# Reading a nanobody interface on a c-type cytochrome

The starting design was a 114-residue nanobody (VHH) modelled against a c-type cytochrome from Alphaproteobacteria, related to methanol metabolism. Every structure and every statement about binding here came from computation, not experiment.

Target sequence (possibly one domain of the protein): MQPDGTTDWATFNGFRRYSGNCLACHGPDGAGSSFGPALMESLKVLTYEQFYEVVVNGKTDVNTATTLKMPALGTDRNVMCYIDDIYAYLKARSDRAIGPGRPAKHDPKPPEAAEAEAACMAD

Starting nanobody: QVQLVESGGGLVQAGGSLRLSCAASGSVSSFLVIGWYRQAPGKQRELVAAIKKGGNPLYADSVKGRFTLSRDNAKNTVYLQMNSLKPEDTAVYYCNVNDDGSYWGQGTQVTVSS

Modelled complex:
Amino acid sequence: MQPDGTTDWATFNGFRRYSGNCLACHGPDGAGSSFGPALMESLKVLTYEQFYEVVVNGKTDVNTATTLKMPALGTDRNVMCYIDDIYAYLKARSDRAIGPGRPAKHDPKPPEAAEAEAACMAD
Amino acid sequence: QVQLVESGGGLVQAGGSLRLSCAASGSVSSFLVIGWYRQAPGKQRELVAAIKKGGNPLYADSVKGRFTLSRDNAKNTVYLQMNSLKPEDTAVYYCNVNDDGSYWGQGTQVTVSS
Repeated sequence: MQPDGTTDWATFNGFRRYSGNCLACHGPDGAGSSFGPALMESLKVLTYEQFYEVVVNGKTDVNTATTLKMPALGTDRNVMCYIDDIYAYLKARSDRAIGPGRPAKHDPKPPEAAEAEAACMAD
Repeated sequence: QVQLVESGGGLVQAGGSLRLSCAASGSVSSFLVIGWYRQAPGKQRELVAAIKKGGNPLYADSVKGRFTLSRDNAKNTVYLQMNSLKPEDTAVYYCNVNDDGSYWGQGTQVTVSS
């Protein structure tokens, strides 16, 4: 986050993509729910590579009280094309670099981000 | 239907190099996520390298600078170039492709002798 509270594009887009793809199970702001753990806490111990692997391949036993599962999302373009942005948002929450809620200000989308998105989503 | 066959494993001395290949059959034009994983005896499988469509490769910290993931689209083949091999790299290596489904090869053994 910049000193004036402006969020870079990746973190802002990560907020949007988290909200659309992850929030239903992991709760608002990455803070968890009865369906999935608080990802802002999980990322204090998970490396990016471990996060990436769980998103792609899924995980059984995400909750010891029930048989809840993290689904394998490696085939879902709406997740995978934005996984770096989602991680950036959740890591920023975990590090407390941004507060809860929608970021008020953000940088414009860089051309490289638009190109990478188009390449990933193409099909 | 995608079928994956890994090859290129074998026995190599520490400091040596191997190139793993993962040949894909069937419709491969829209691979979304490609990855290499490894599993040593008695350990959990771990991600070694991955790439999403349109993105840059991701590497595990333990292999950065030594391993390189690449793709030859004309041959529908994914490669893992492994340089400066260490005994700790000994494992079965698997390729994984995600597209309309998630597909795994049966693995190729890499053994690095000290």

Numbering runs sequentially along each chain and follows no antibody scheme.

The nanobody sat against a largely helical surface, using its framework as well as its CDR loops. In CDR1, L32 rested on the target's T75, R77 and M80, and V33 on Y52 and M80. In CDR2, A50 met the target's Y52, K52 met I83, K53 reached C120 and the A122 backbone, and L58 lay across Y48, E49 and Y52. Framework residues Y37 and L47 leaned on the target's E53, with Y37 also hydrogen-bonding to N57, while N98 in CDR3 touched G74 and T75. Like charges faced each other where the binder's K53 neared R77 and its D61 neared E49.

Each candidate carried one edit to the running best, which was initially this design.

## 1. N98D

The binder's N98, in CDR3, lay against the target's loop residues G74 and T75. Exchanging it for aspartate was predicted to impair binding severely, and no reliable pose emerged. Aspartate keeps the shape of asparagine but adds a negative charge and cannot donate a side-chain hydrogen bond, which may have suited this close-fitting spot poorly.

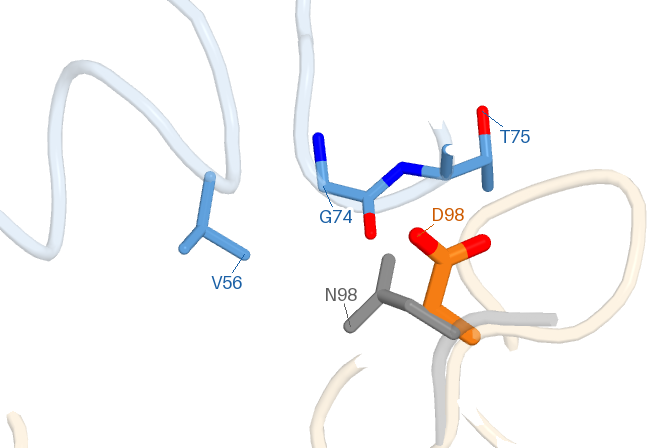
N98D laid onto the earlier pose near the target's V56, G74 and T75, with the old side chain gray, the new one orange and target residues blue. Only one of the repeated predictions is pictured each time, with dashes for its possible hydrogen bonds; a bond that most other predictions lack is treated as absent in the text.

## 2. Y59N

Y59, in the binder's CDR2, only grazed the target's E49. Asparagine here brought a large predicted loss, and the complex could not be modelled with confidence. So faint a contact does not explain the result, though the ring may have supported the nanobody's own structure.

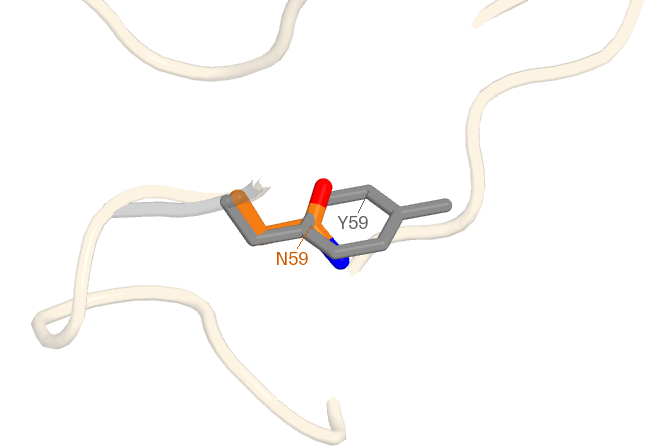
Y59N laid onto the earlier pose, with no target residue near enough to draw.

## 3. S102N

The CDR3 residue S102 made glancing contact with the target's T75. The asparagine candidate came out behind in the prediction. N102 brushed both N57 and T75 without settling against either, and these marginal contacts offered no clear cause.

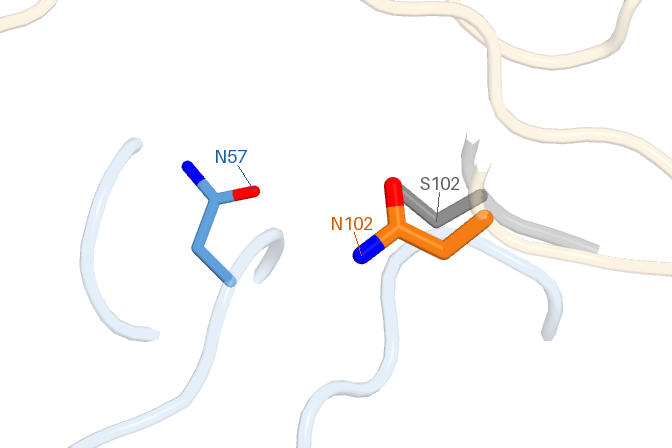
S102N beside the target's N57.

## 4. A50F

The methyl group of A50, in CDR2, rested on the target's Y52. Phenylalanine was predicted to weaken binding greatly and left the pose uncertain. A bulky ring probably crowded a space that alanine already fitted.

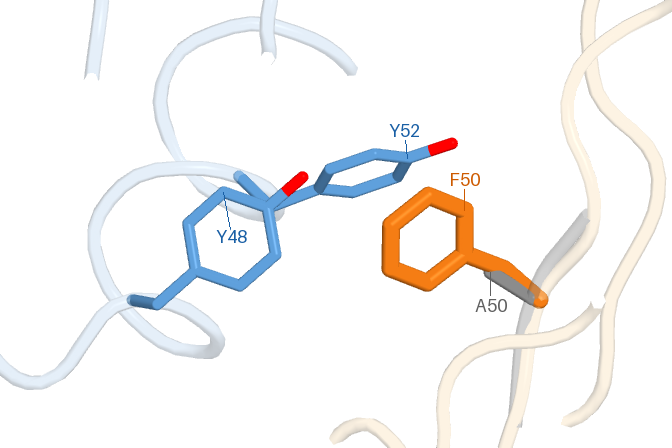
A50F laid onto the earlier pose near the target's Y48 and Y52.

## 5. Y59R

This edit put arginine in place of the binder's Y59, which lay at the fringe of the target's E49. Binding was predicted to diminish sharply, with no dependable pose. Offering a positive charge near a glutamate was not enough. That both asparagine and arginine fared badly suggested a structural role for the tyrosine.

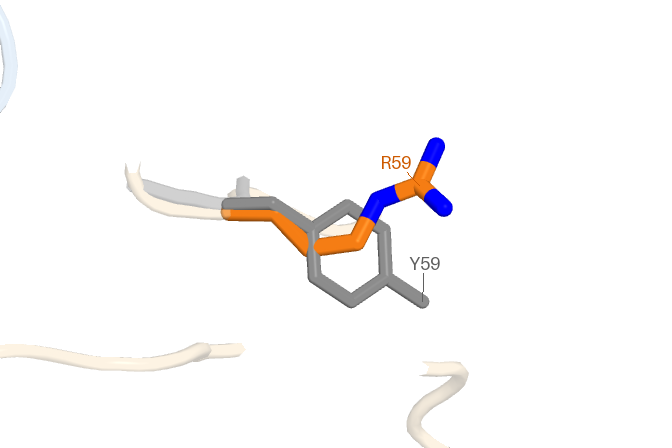
Y59R laid onto the earlier pose, with no target residue within drawing range.

## 6. G101V

G101, in CDR3, scarcely reached the target's T75. The valine candidate came out far behind in the prediction, without a trustworthy placement. Glycine allows backbone angles that a branched residue resists, so the edit may have distorted the loop.

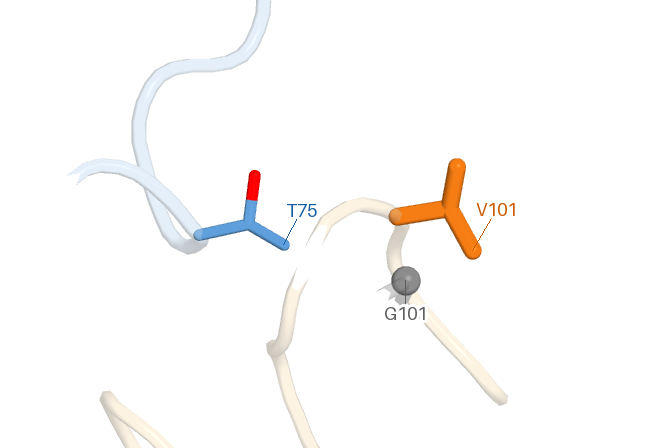
G101V laid onto the earlier pose near the target's T75.

## 7. L58R

The CDR2 residue L58 spanned the target's Y48, E49 and Y52. Arginine was predicted to impair binding heavily, and the pose became unreliable. Despite the acidic E49 nearby, a long, charged side chain was probably a poor match for a site lined with tyrosine rings.

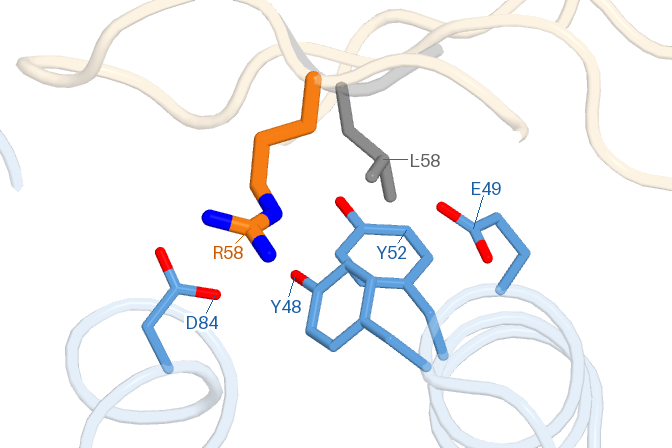
L58R with the target's Y48, E49, Y52 and D84.

## 8. D100S

D100, in CDR3, lightly touched the target's T75. Serine was predicted to improve binding, and this candidate became the running best. S100 kept the same faint contact, so new packing did not account for the gain. Removing a negative charge near an acidic target may have helped.

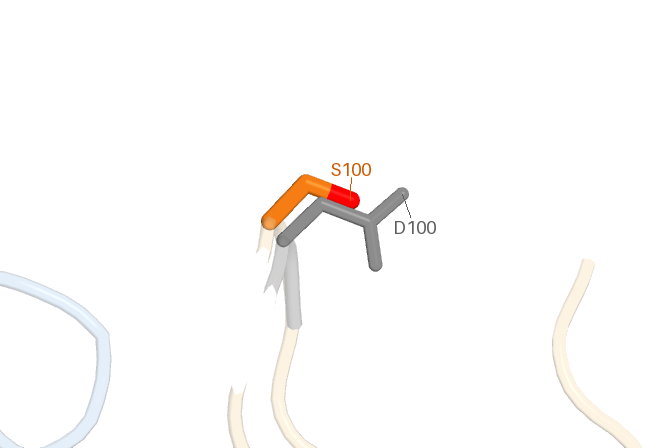
D100S, with no target residue close enough to show.

## 9. L58E

With S100 carried forward, glutamate replaced the binder's L58, which had covered the target's Y48, E49 and Y52. The result was a predicted loss. E58 held on to Y48 alone and sat near the target's D84, like charge against like. In the framework, R45 gained a salt bridge to the target's E53 and L47 moved from E53 to Y52, but K64 lost its salt bridge to E49. Repulsion and reduced packing probably outweighed the new pairing.

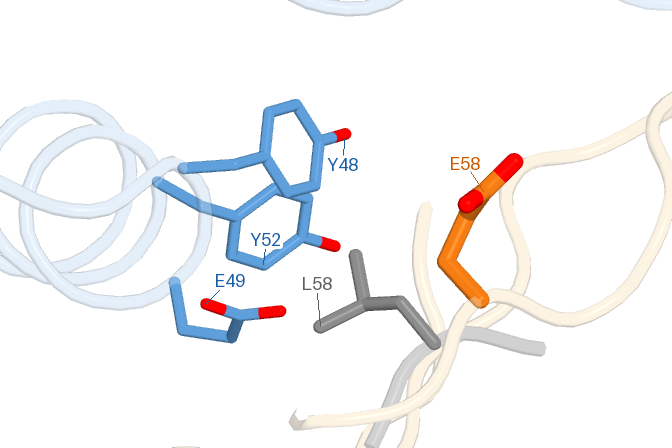
L58E with the target's Y48, E49 and Y52.

## 10. V33L

V33, in CDR1, sat against the target's Y52 and M80. Leucine left predicted binding essentially unchanged, and the edit was not kept. L33 retained M80 and reached V56 and G74 while giving up Y52, which the binder's L47 picked up. This looked like an even trade of packing.

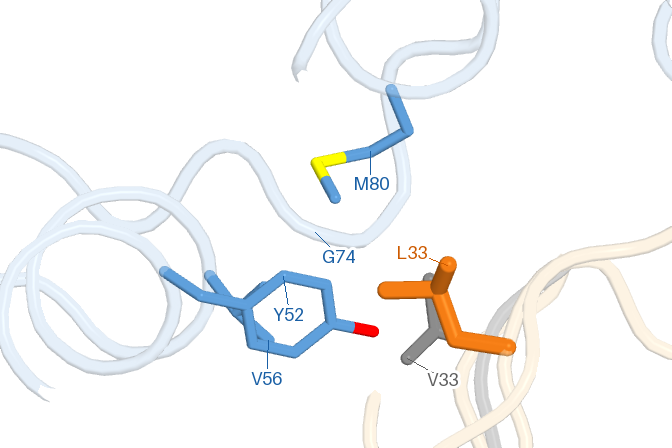
V33L among the target's Y52, V56, G74 and M80.

## 11. S30T

The CDR1 residue S30 just skimmed the target's R77. The threonine candidate came out about level in the prediction, so serine stayed. T30 grazed R77 and D123, and its extra methyl group apparently found little to bury at this edge.

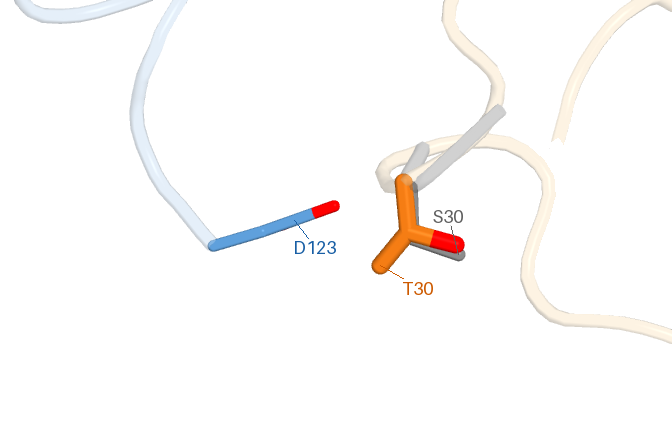
S30T near the target's D123.

## 12. L32Q

L32, in CDR1, nestled against the target's T75, R77 and M80. Glutamine was predicted to weaken binding drastically. Q32 still met R77 and M80 but lost T75, while the binder's V33 gained contact with V56 and G74. A polar amide was probably a poor substitute for leucine against methionine and the nonpolar parts of threonine and arginine.

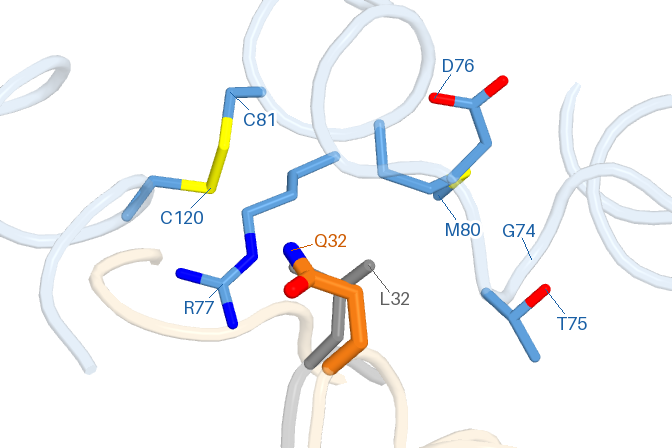
L32Q with the target's G74 to R77, M80, C81 and C120.

## 13. L32G

Glycine removed the binder's L32 side chain, which had lain on the target's T75, R77 and M80. A large predicted loss followed, with no credible pose. Taken with the glutamine result, this suggested that the site needed both bulk and nonpolar character.

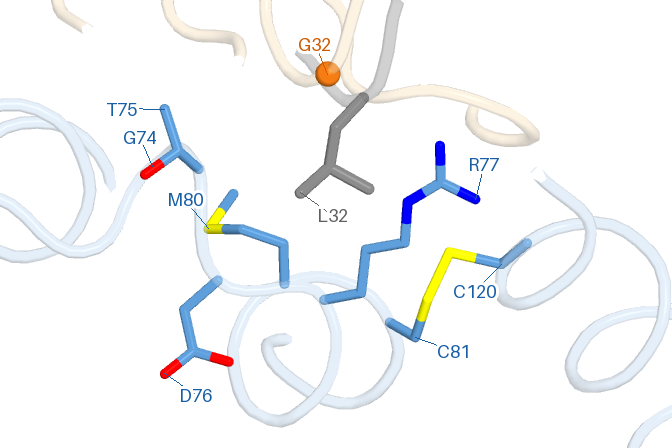
L32G with the target's G74 to R77, M80, C81 and C120.

## 14. A50Y

Tyrosine replaced the binder's A50, the small CDR2 residue against the target's Y52. The edit was predicted to diminish binding. Y50 packed against Y48 and Y52 and hydrogen-bonded to Y48 and D84. However, the binder's L58 lost Y52 and its K64 lost the salt bridge to E49, while R45 paired with E53 and L47 shifted from E53 to Y52. The hydroxyl may explain why tyrosine fared less badly than phenylalanine, but either ring seemed too large.

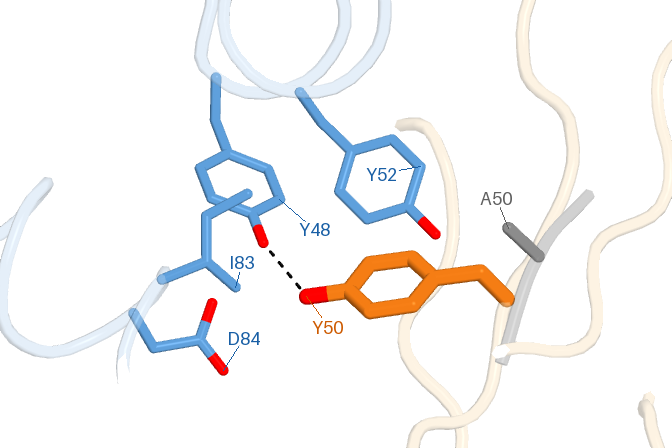
A50Y with the target's Y48, Y52, I83 and D84.

## 15. L58H

Histidine took the place of the binder's L58, which lay over the target's Y48, E49 and Y52. This was predicted to strengthen binding, and the candidate, carrying S100 and H58, became the running best.

H58 packed against Y48 and E49 and added a hydrogen bond to E49. In the framework, L47 left the target's E53 to cover Y52, R45 formed a salt bridge with E53, A60 met E49, and D61 no longer sat close to E49. The binder's K52 lost contact with I83. The R45 and L47 changes had also appeared with L58E and A50Y, so they were not sufficient alone. More likely, a compact, largely neutral ring could both pack and hydrogen-bond where arginine and glutamate had fitted poorly.

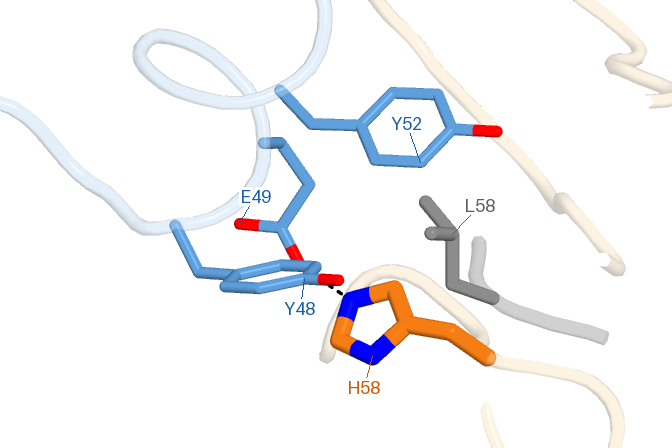
L58H with the target's Y48, E49 and Y52.

## 16. N98D

Aspartate was tried again at the binder's N98, which still lay on the target's G74 and T75, now with S100 and H58 present. It was predicted to impair binding severely, and no firm pose was found. The repeat supported the inference that this spot disfavored a negative charge.

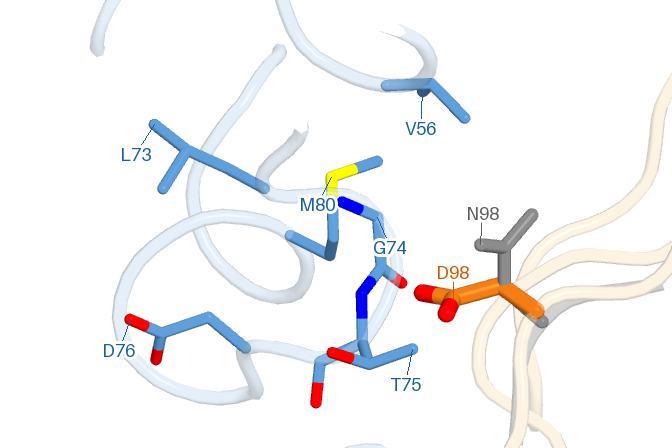
N98D laid onto the earlier pose near the target's V56, L73 to D76 and M80.

## 17. V33L

Leucine again replaced the binder's V33, which touched the target's Y52 and M80, this time with H58 in place. The edit was predicted to boost binding and joined the running best. L33 met V56, G74 and M80, just as in candidate 10, while the binder's N98 lost contact with T75. The leucine's own contacts therefore did not explain the different outcome. Possibly the fit around H58, with L47 already covering Y52, let the longer side chain settle better.

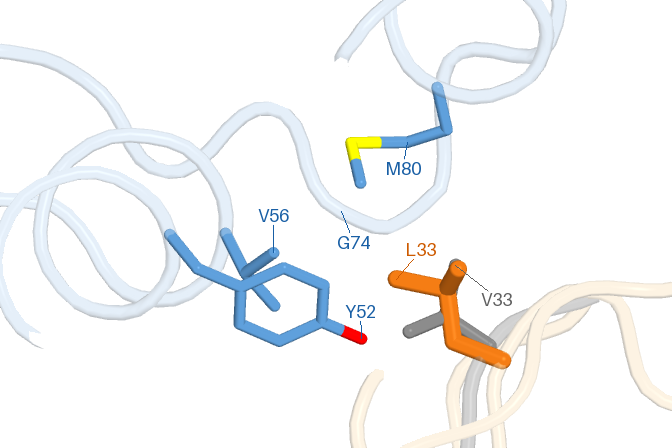
V33L on the H58 background, with the target's Y52, V56, G74 and M80.

## The overall best

Candidate 17, combining D100S, L58H and V33L, came out far ahead of the start in the prediction, with a confidently modelled interface. In that model, the binder's K52 also hydrogen-bonded to the target's C81 backbone and formed a salt bridge with D84, and its D99 formed a salt bridge with R77.

Final nanobody: QVQLVESGGGLVQAGGSLRLSCAASGSVSSFLLIGWYRQAPGKQRELVAAIKKGGNPHYADSVKGRFTLSRDNAKNTVYLQMNSLKPEDTAVYYCNVNDSGSYWGQGTQVTVSS

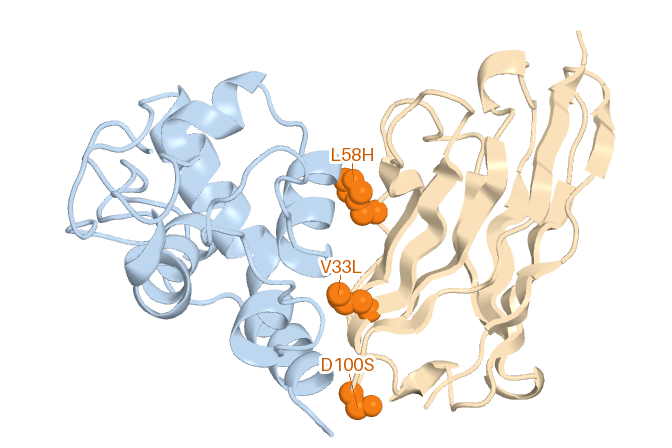
The final complex, with the target pale blue, the binder pale orange and side chains that differ from the start as orange spheres.

## What this target wants from a binder

The predictions favored nonpolar packing around the target's M80, supplied by leucine at binder position 32 and, once H58 was present, at position 33. On the helix bearing Y48, E49 and Y52, they favored a small residue at binder position 50 and a histidine at 58 that could both pack and hydrogen-bond. In CDR3, they preferred neutral N98 and S100, flexible G101 and small S102. The binder's Y37, R45, L47, K52, K53, A60 and D99 completed the modelled interface, although none was edited to test its contribution.

The predictions disfavored glutamine or glycine at binder position 32, aromatic bulk at 50, arginine or glutamate at 58, and aspartate at 98. They also argued against replacing Y59 or G101, even though both lay at the margin of the interface.